The target was a DUF3024 domain-containing protein from Amycolatopsis.

Target sequence: MSPIPELQQRQIDRWCERRVPAGQRGEYSVMSRWRGRIVTLVERRAAWASGGAAERPFAQLRYGLDEMWSLYYLADAGRWRPYPRSVPEISPVPLLDDLDRGAETGYFFQWLSPC

Starting minibinder sequence: PFEAFAKNYPGLPRSDALAFYKYYLYVEGKPVSDEEGEEALRIIAQIAKEYPAEQRKFLAFIRAQ

A model of the two together, with the target as the first chain:
Amino acid sequence: MSPIPELQQRQIDRWCERRVPAGQRGEYSVMSRWRGRIVTLVERRAAWASGGAAERPFAQLRYGLDEMWSLYYLADAGRWRPYPRSVPEISPVPLLDDLDRGAETGYFFQWLSPC
Amino acid sequence: PFEAFAKNYPGLPRSDALAFYKYYLYVEGKPVSDEEGEEALRIIAQIAKEYPAEQRKFLAFIRAQ
């Protein structure tokens, strides 16, 4: 089994840590959930009382046997699909940049805004 | 169609250009099976290693859509 390179794992974890504005870390966070060659990125809202949704997966990075990273989004049917504005990359960094560029596209983040 | 698409990648083997085309159709929601889409993605990953300029060109194309 080829494990994920430590540097690349840290790049993904650091990206998650940096996606939370200072002063909001107790209420909102982005977390990584590692399982083998797959990391699921999850936005987490503070659940008040037991009835609230605590976590929502919004993206997945997959490290293939070919040592290439691919970015997936969660489609409406609950299925992971490749993000259409990305291609496989040697490093996770360009895909994390794609997540930042994709924030307004509706593929990844569902911002709960007061309307 | 594919022939017009492939002319944008004249230095690329036809099978690799087809992988780009199938991937584009797949991510656009056209009737491409999950198996075909995943296969195209695997081929595209190999294209990055051998034809990085062509993959950057393809990336620019799909970003512009």
């Amino acid at each position: 089994m080829s494990p994920i390179p430590e540097l690349q794992q840290r790049q993904i974890d650091r990206w998650c840590e940096r996606r939370v504005p200072a002063g909001q870390r107790g209420e909102y966070s982005v977390m990584s959930r590692w399982r083998g060659r797959i990391v699921t990125l999850v936005e987490r809202r503070a659940a008040w009382a037991s009835g609230g949704a605590a976590e929502r997966p919004f993206a997945q990075l997959r490290y293939g046997l070919d040592e290439m990273w691919s970015l997936y989004y969660l489609a409406d049917a609950g299925r992971w699909r490749p993000y259409p504005r990305s291609v496989p990359e040697i490093s996770p960094v360009p895909l994390l940049d794609d997540l930042d560029r994709g924030a307004e596209t509706g593929y990844f983040f569902q911002w709960l805004s007061p309307c | 169609p594919f022939e017009a698409f492939a002319k944008n990648y004249p230095g690329l083997p036809r099978s690799d250009a087809l992988a780009f085309y199938k991937y584009y159709l797949y991510v656009e929601g056209k009737p491409v099976s999950d198996e075909e889409g995943e296969e195209a993605l695997r081929i595209i990953a190999q294209i990055a290693k051998e034809y990085p300029a062509e993959q950057r060109k393809f990336l620019a194309f799909i970003r512009a859509q």

Every structure and binding outcome described here was predicted by computation, not measured.

## Trial 1: R42I

R42I, in the binder's third helix, was predicted to be deleterious. Neither the starting design nor the variant could be placed reliably on the target, so contacts offered no explanation. The starting design remained the template, the best design so far.

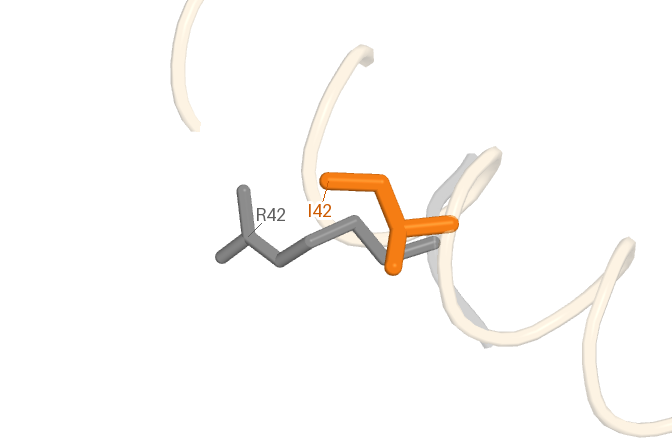
R42I, with the old binder laid onto the new pose and no target residue near enough to draw; close-ups show old side chains in gray, new ones in orange and target residues in blue. Only one of the repeated predictions is pictured each time, with dashes for its possible hydrogen bonds; the text counts only contacts that most of the models share.

## Trial 2: K22A/Q55Y/L59A

K22A/Q55Y/L59A was predicted to bind far better and became the template. The binder now had a defined pose. In helix 4, Y55 packed against target V87 and hydrogen-bonded to target E89 and the P88 backbone, while A59 only grazed V87. A22, in helix 2, made no lasting contact. Tyrosine's ring and hydroxyl plausibly suited this partly nonpolar, partly acidic loop, but no edit could be credited individually.

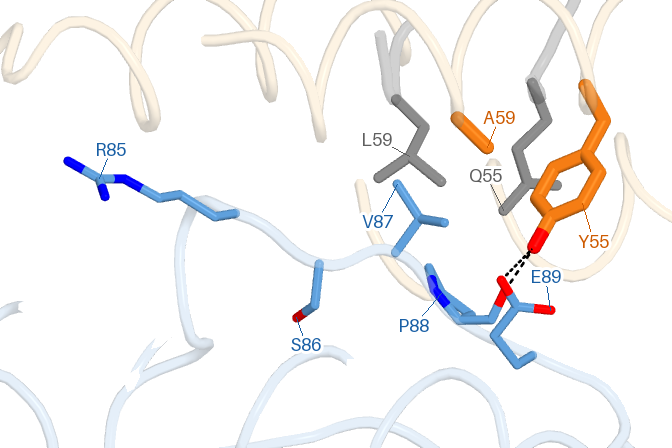
Q55Y and L59A beside target R85, S86, V87, P88 and E89.

## Trial 3: R63Y

The predicted effect of R63Y was strongly negative. In the template, R63 of helix 4 formed salt bridges with target E89 and D98 and packed against D98, despite the like charge of target R101 nearby. With tyrosine, no reliable pose emerged, suggesting that the charge pairing helped anchor the binder.

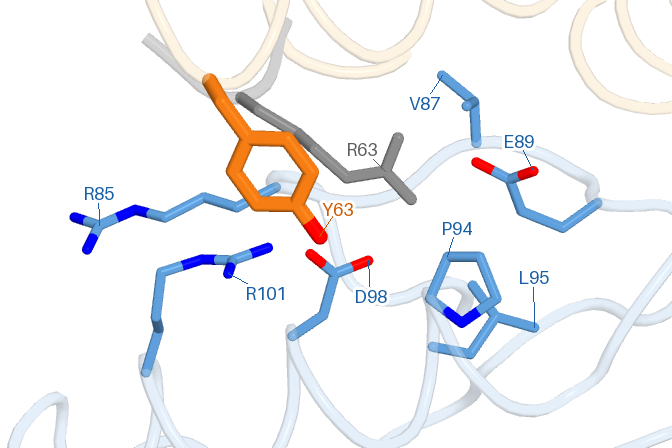
R63Y laid onto the template's pose, near target E89, D98 and R101.

## Trial 4: Y26E

Y26E was predicted to be neutral and was not adopted. Y26, in helix 2, had packed against target P82 and P84 and hydrogen-bonded to the P82 backbone; glutamate kept only the P84 contact. Binder K49 also lost its packing on target M68. New contacts may have compensated, as binder Y23 settled against target P84 and S86, and binder L41 against target Y72.

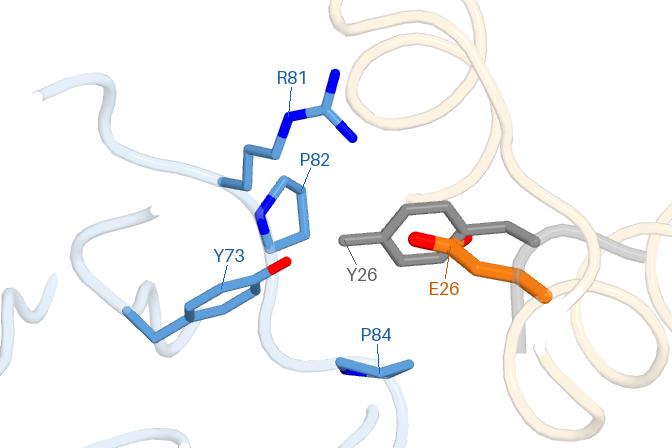
Y26E with target Y73, R81, P82 and P84.

## Trial 5: L41F

L41F came out far behind in the prediction. L41, in helix 3, had packed against target P82 and P88, whereas the variant had no dependable pose. Both side chains are hydrophobic, so the larger, more rigid phenylalanine probably fitted poorly against these prolines.

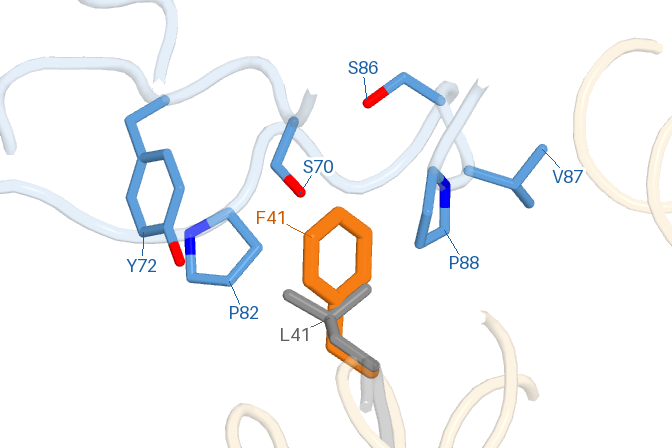
L41F among target S70, Y72, P82 and P88.

## Trial 6: R63I

Predicted affinity was much lower with R63I. Isoleucine could not replace the salt bridges to target E89 and D98, and the pose again became uncertain. The similar results with aromatic and aliphatic replacements pointed to a need for arginine's charge, perhaps together with its reach.

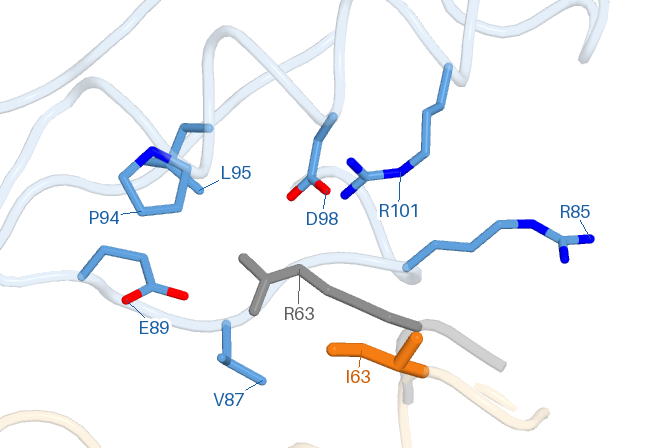
R63I near target E89, D98 and R101.

## Trial 7: A59E

A59E was predicted to be strongly deleterious. The small alanine in helix 4 had made only glancing contact with target V87, and the glutamate variant could not be positioned with confidence. A larger, negatively charged side chain may have been hard to accommodate beside that nonpolar valine and near the target's acidic E89.

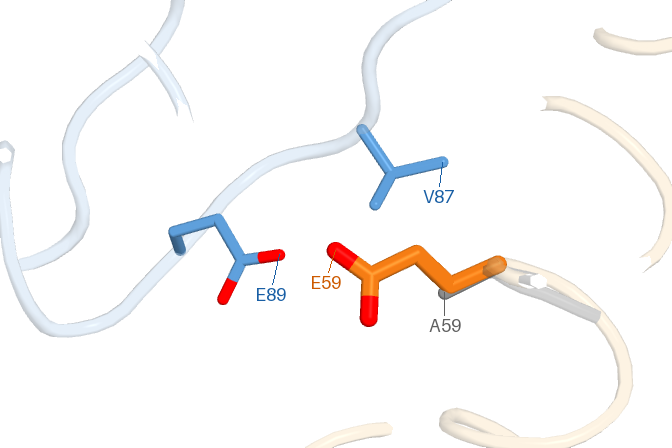
A59E laid onto the template's pose, beside target V87 and E89.

## Trial 8: Y26R/I44Q/Q46F

Y26R/I44Q/Q46F was predicted to bind much worse. R26 retained packing on target P84 but lost the P82 contacts. In helix 3, Q44 still lay against target P88, although with a more polar side chain, and F46 lost glutamine's faint contact with target D66.

Elsewhere, binder Y23 lost its hydrogen bonds to the backbone of target Y83 and S86, and binder V27 left target P84. New contacts from binder V32, L41 and A48 to target R81, Y72 and M68, respectively, evidently did not compensate. A loosened helix 2 was a possible cause, but the responsible edit was not isolated.

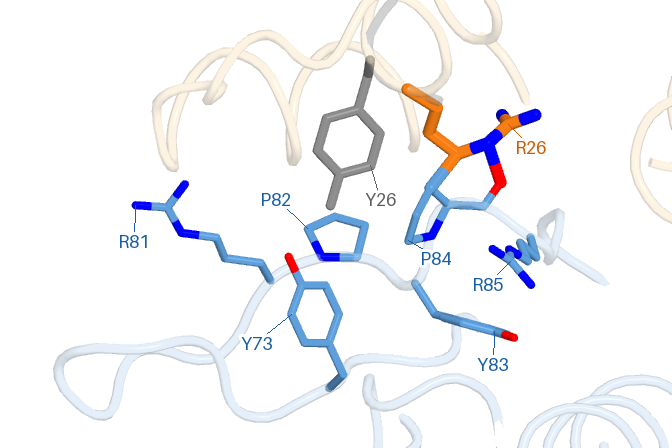
Y26R with target R81, P82, Y83, P84 and R85.

## Trial 9: A64S

A64S was predicted to be beneficial and was carried into the template. Position 64 lay near the end of helix 4, next to binder R63. Neither alanine nor serine touched the target consistently, so the contacts did not explain the gain.

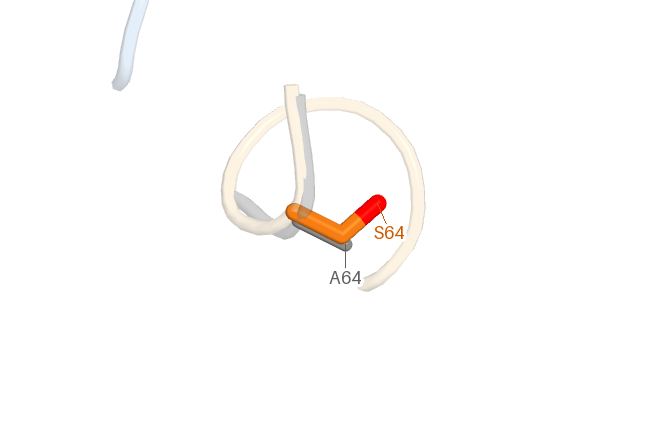
A64S, with no target residue near enough to draw.

## Trial 10: V27W/G29N/L41M

For V27W/G29N/L41M, the predicted effect was strongly negative. W27, in helix 2, kept valine's packing on target P84 and added R85. M41 kept target P82 and P88 and added S70, while loop position 29 stayed off the target. These added contacts did not account for the decline. Replacing a flexible loop glycine or a well-fitted leucine could have been costly, but the edits were not separated.

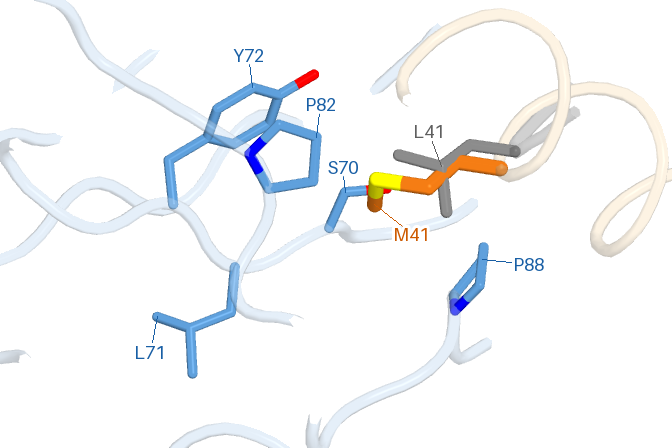
L41M among target S70, Y72, P82 and P88.

## Trial 11: G37I

G37I came out ahead in the prediction and joined the template. Glycine in helix 3 had made no steady contact, whereas isoleucine packed against target P82. The gain plausibly came from covering more of the proline's nonpolar ring, and replacing glycine may also have stabilized the helix.

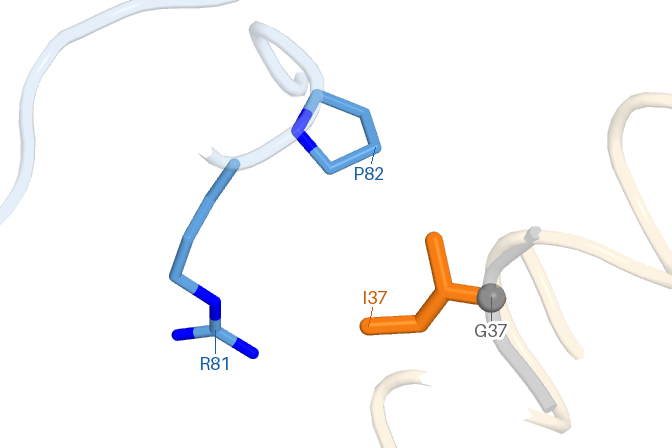
G37I beside target R81 and P82.

## Trial 12: Y26D/E38F/R63Y

Y26D/E38F/R63Y had a much lower predicted affinity. The edits removed side chains that had engaged target P82 and P84 (binder Y26), packed against and hydrogen-bonded to target Y72 (binder E38, helix 3), and paired with target E89 and D98 (binder R63). No reliable pose remained. R63Y alone had been similarly damaging on an earlier template, so little could be learned about the other edits.

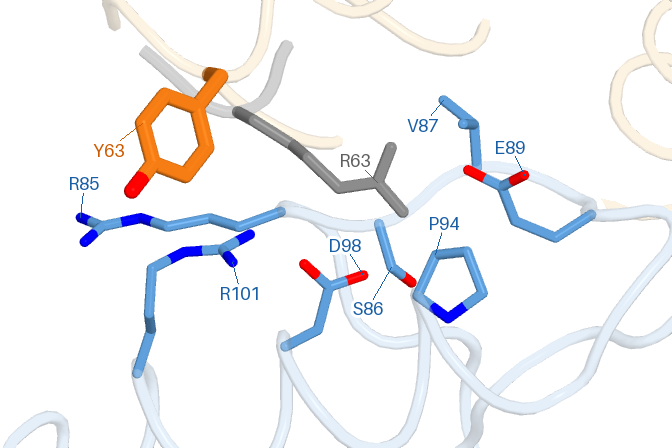
R63Y laid onto the template's pose, near target E89, D98 and R101.

## Trial 13: R63Y

R63Y, tested alone on the updated template, was again predicted to bind far worse. This time a pose was obtained. Y63 packed against target R85, S86, V87 and D98 and hydrogen-bonded to E89 and D98, and binder A45 gained contact with target D66. Neutral hydrogen bonds and broader packing apparently could not substitute for arginine's salt bridges.

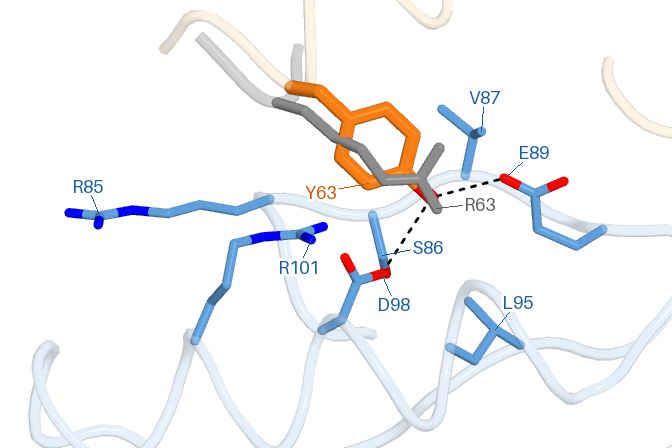
R63Y with target R85, S86, V87, E89 and D98.

## Trial 14: E38V/L41M/A45L

E38V/L41M/A45L, all in helix 3, fell far behind in the prediction. V38 lost the hydrogen bond to target Y72 and only brushed that residue. M41 retained target P82 and P88, L45 added target D66 to alanine's M68 and P88 contacts, and binder A59 packed on target V87. The weakened Y72 interaction or crowding by L45 could have contributed. L41M had now appeared in two unfavorable combinations, though never alone.

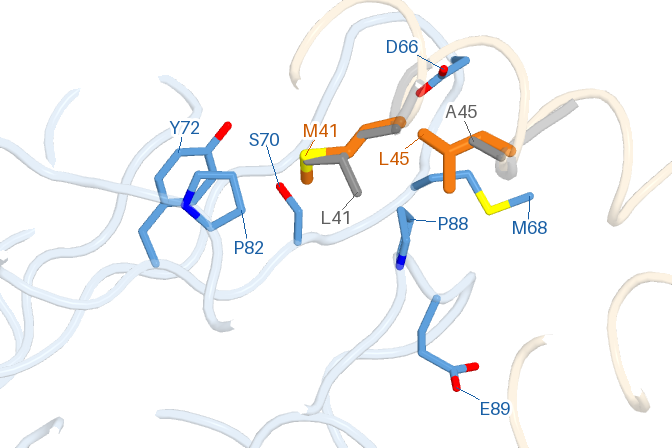
L41M and A45L with target D66, M68, P82 and P88.

## Trial 15: V27Y

V27Y left predicted affinity essentially unchanged, and the template was retained. Valine had packed against target P84, while tyrosine only skimmed P84 and R85. Binder Y23 gained packing on target P84 and binder I62 on target S86, possibly offsetting the looser contact. The larger ring offered no evident advantage.

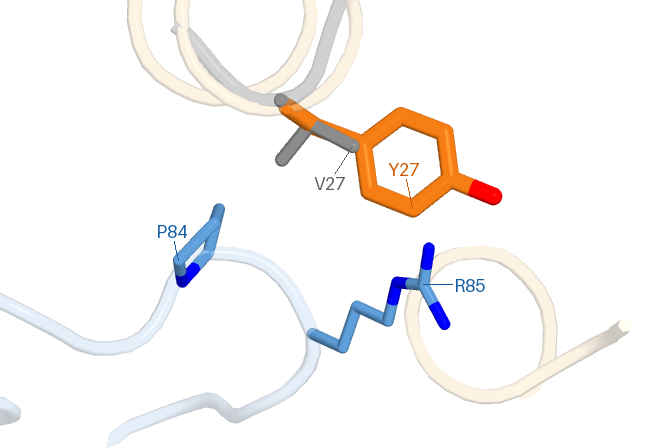
V27Y beside target P84 and R85.

## Trial 16: Y23F/A48Y/K49Y

The predicted effect of Y23F/A48Y/K49Y was neutral, so it was not carried forward. Without its hydroxyl, residue 23 in helix 2 lost the hydrogen bonds to the backbone of target Y83 and S86 and packed on P84 instead. In helix 3, Y48 turned a marginal contact with target M68 into packing on M68 and I90. Y49 kept lysine's M68 contact and hydrogen bond to the target D66 backbone, and also reached I90. Binder I62 gained target S86. Added nonpolar packing may have balanced the lost hydrogen bonds, or neither may have mattered much.

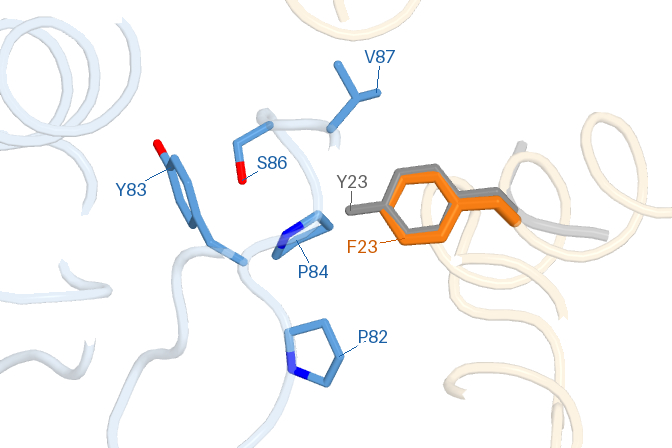
Y23F with target Y83, P84 and S86.

## Trial 17: Y26E/D34Y/E38I

Y26E/D34Y/E38I was predicted to be deleterious. In helix 3, Y34 traded aspartate's salt bridges with target R79 and R81 for packing on R81 and P82, and I38 left target Y72 for P82. E26 lost target P82 and scarcely reached P84, while binder Y23 gained packing on target P84 and S86. Because Y26E had been neutral on an earlier template, the lost polar interactions at positions 34 and 38 were the likelier cause, although their shares were unresolved.

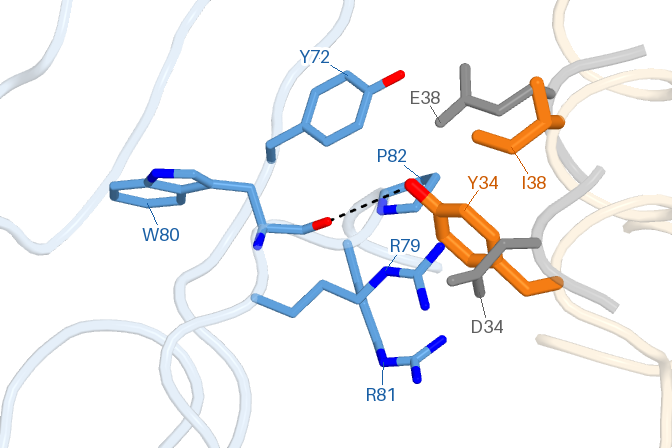
D34Y and E38I with target Y72, R79, R81 and P82.

## Trial 18: F58M

F58M was predicted to bind about as well as the template and was not adopted. F58, in helix 4, had packed against target V87, whereas methionine made no persistent contact. Binder I62 gained packing on target S86. Since binder Y55 and I62 also covered V87, the phenylalanine contact may have been partly redundant.

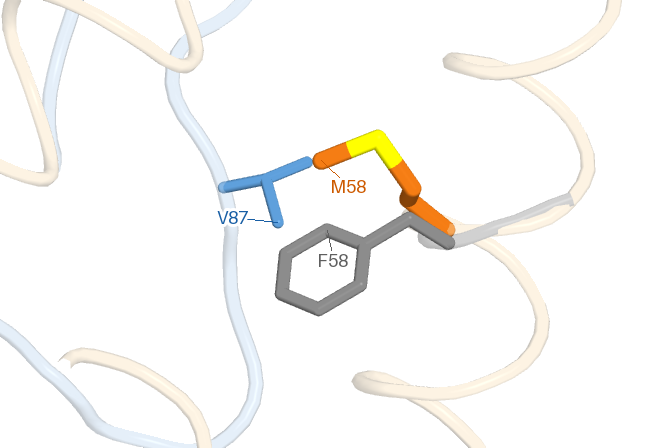
F58M beside target V87.

## The best design and what the predictions favored

The best design, reached in trial 11, carried K22A/G37I/Q55Y/L59A/A64S. It was predicted to bind far better than the starting design, with a confidently modelled interface.

Final sequence: PFEAFAKNYPGLPRSDALAFYAYYLYVEGKPVSDEEIEEALRIIAQIAKEYPAEYRKFAAFIRSQ

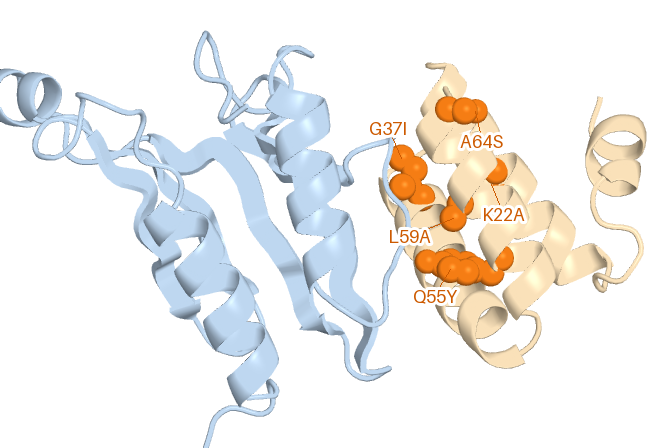
The final complex, with the target in pale blue, the binder in pale orange and side chains differing from the start as orange spheres.

The predictions favored nonpolar coverage of target P82, P84, V87 and P88, flanked by complementary charges. The clearest requirement was arginine at binder position 63, paired with target E89 and D98. Leucine at 41 and isoleucine at 37 suited target P82, with binder L41, I44 and A45 covering P88. Tyrosine at 55 and a small alanine at 59 fitted the target's V87–E89 stretch, although they were introduced together with K22A. Aspartate at 34, facing target R79 and R81, and glutamate at 38, facing target Y72, appeared worth keeping on the evidence of combined edits. Serine at 64 was favored without an evident contact.

Binder Y26, V27 and F58 each tolerated a replacement, as did Y23, A48 and K49 when changed together. The predictions argued against uncharged replacements for R63, phenylalanine at 41 and glutamate at 59, and, less conclusively, against trading the acidic residues at 34 and 38 for hydrophobic bulk.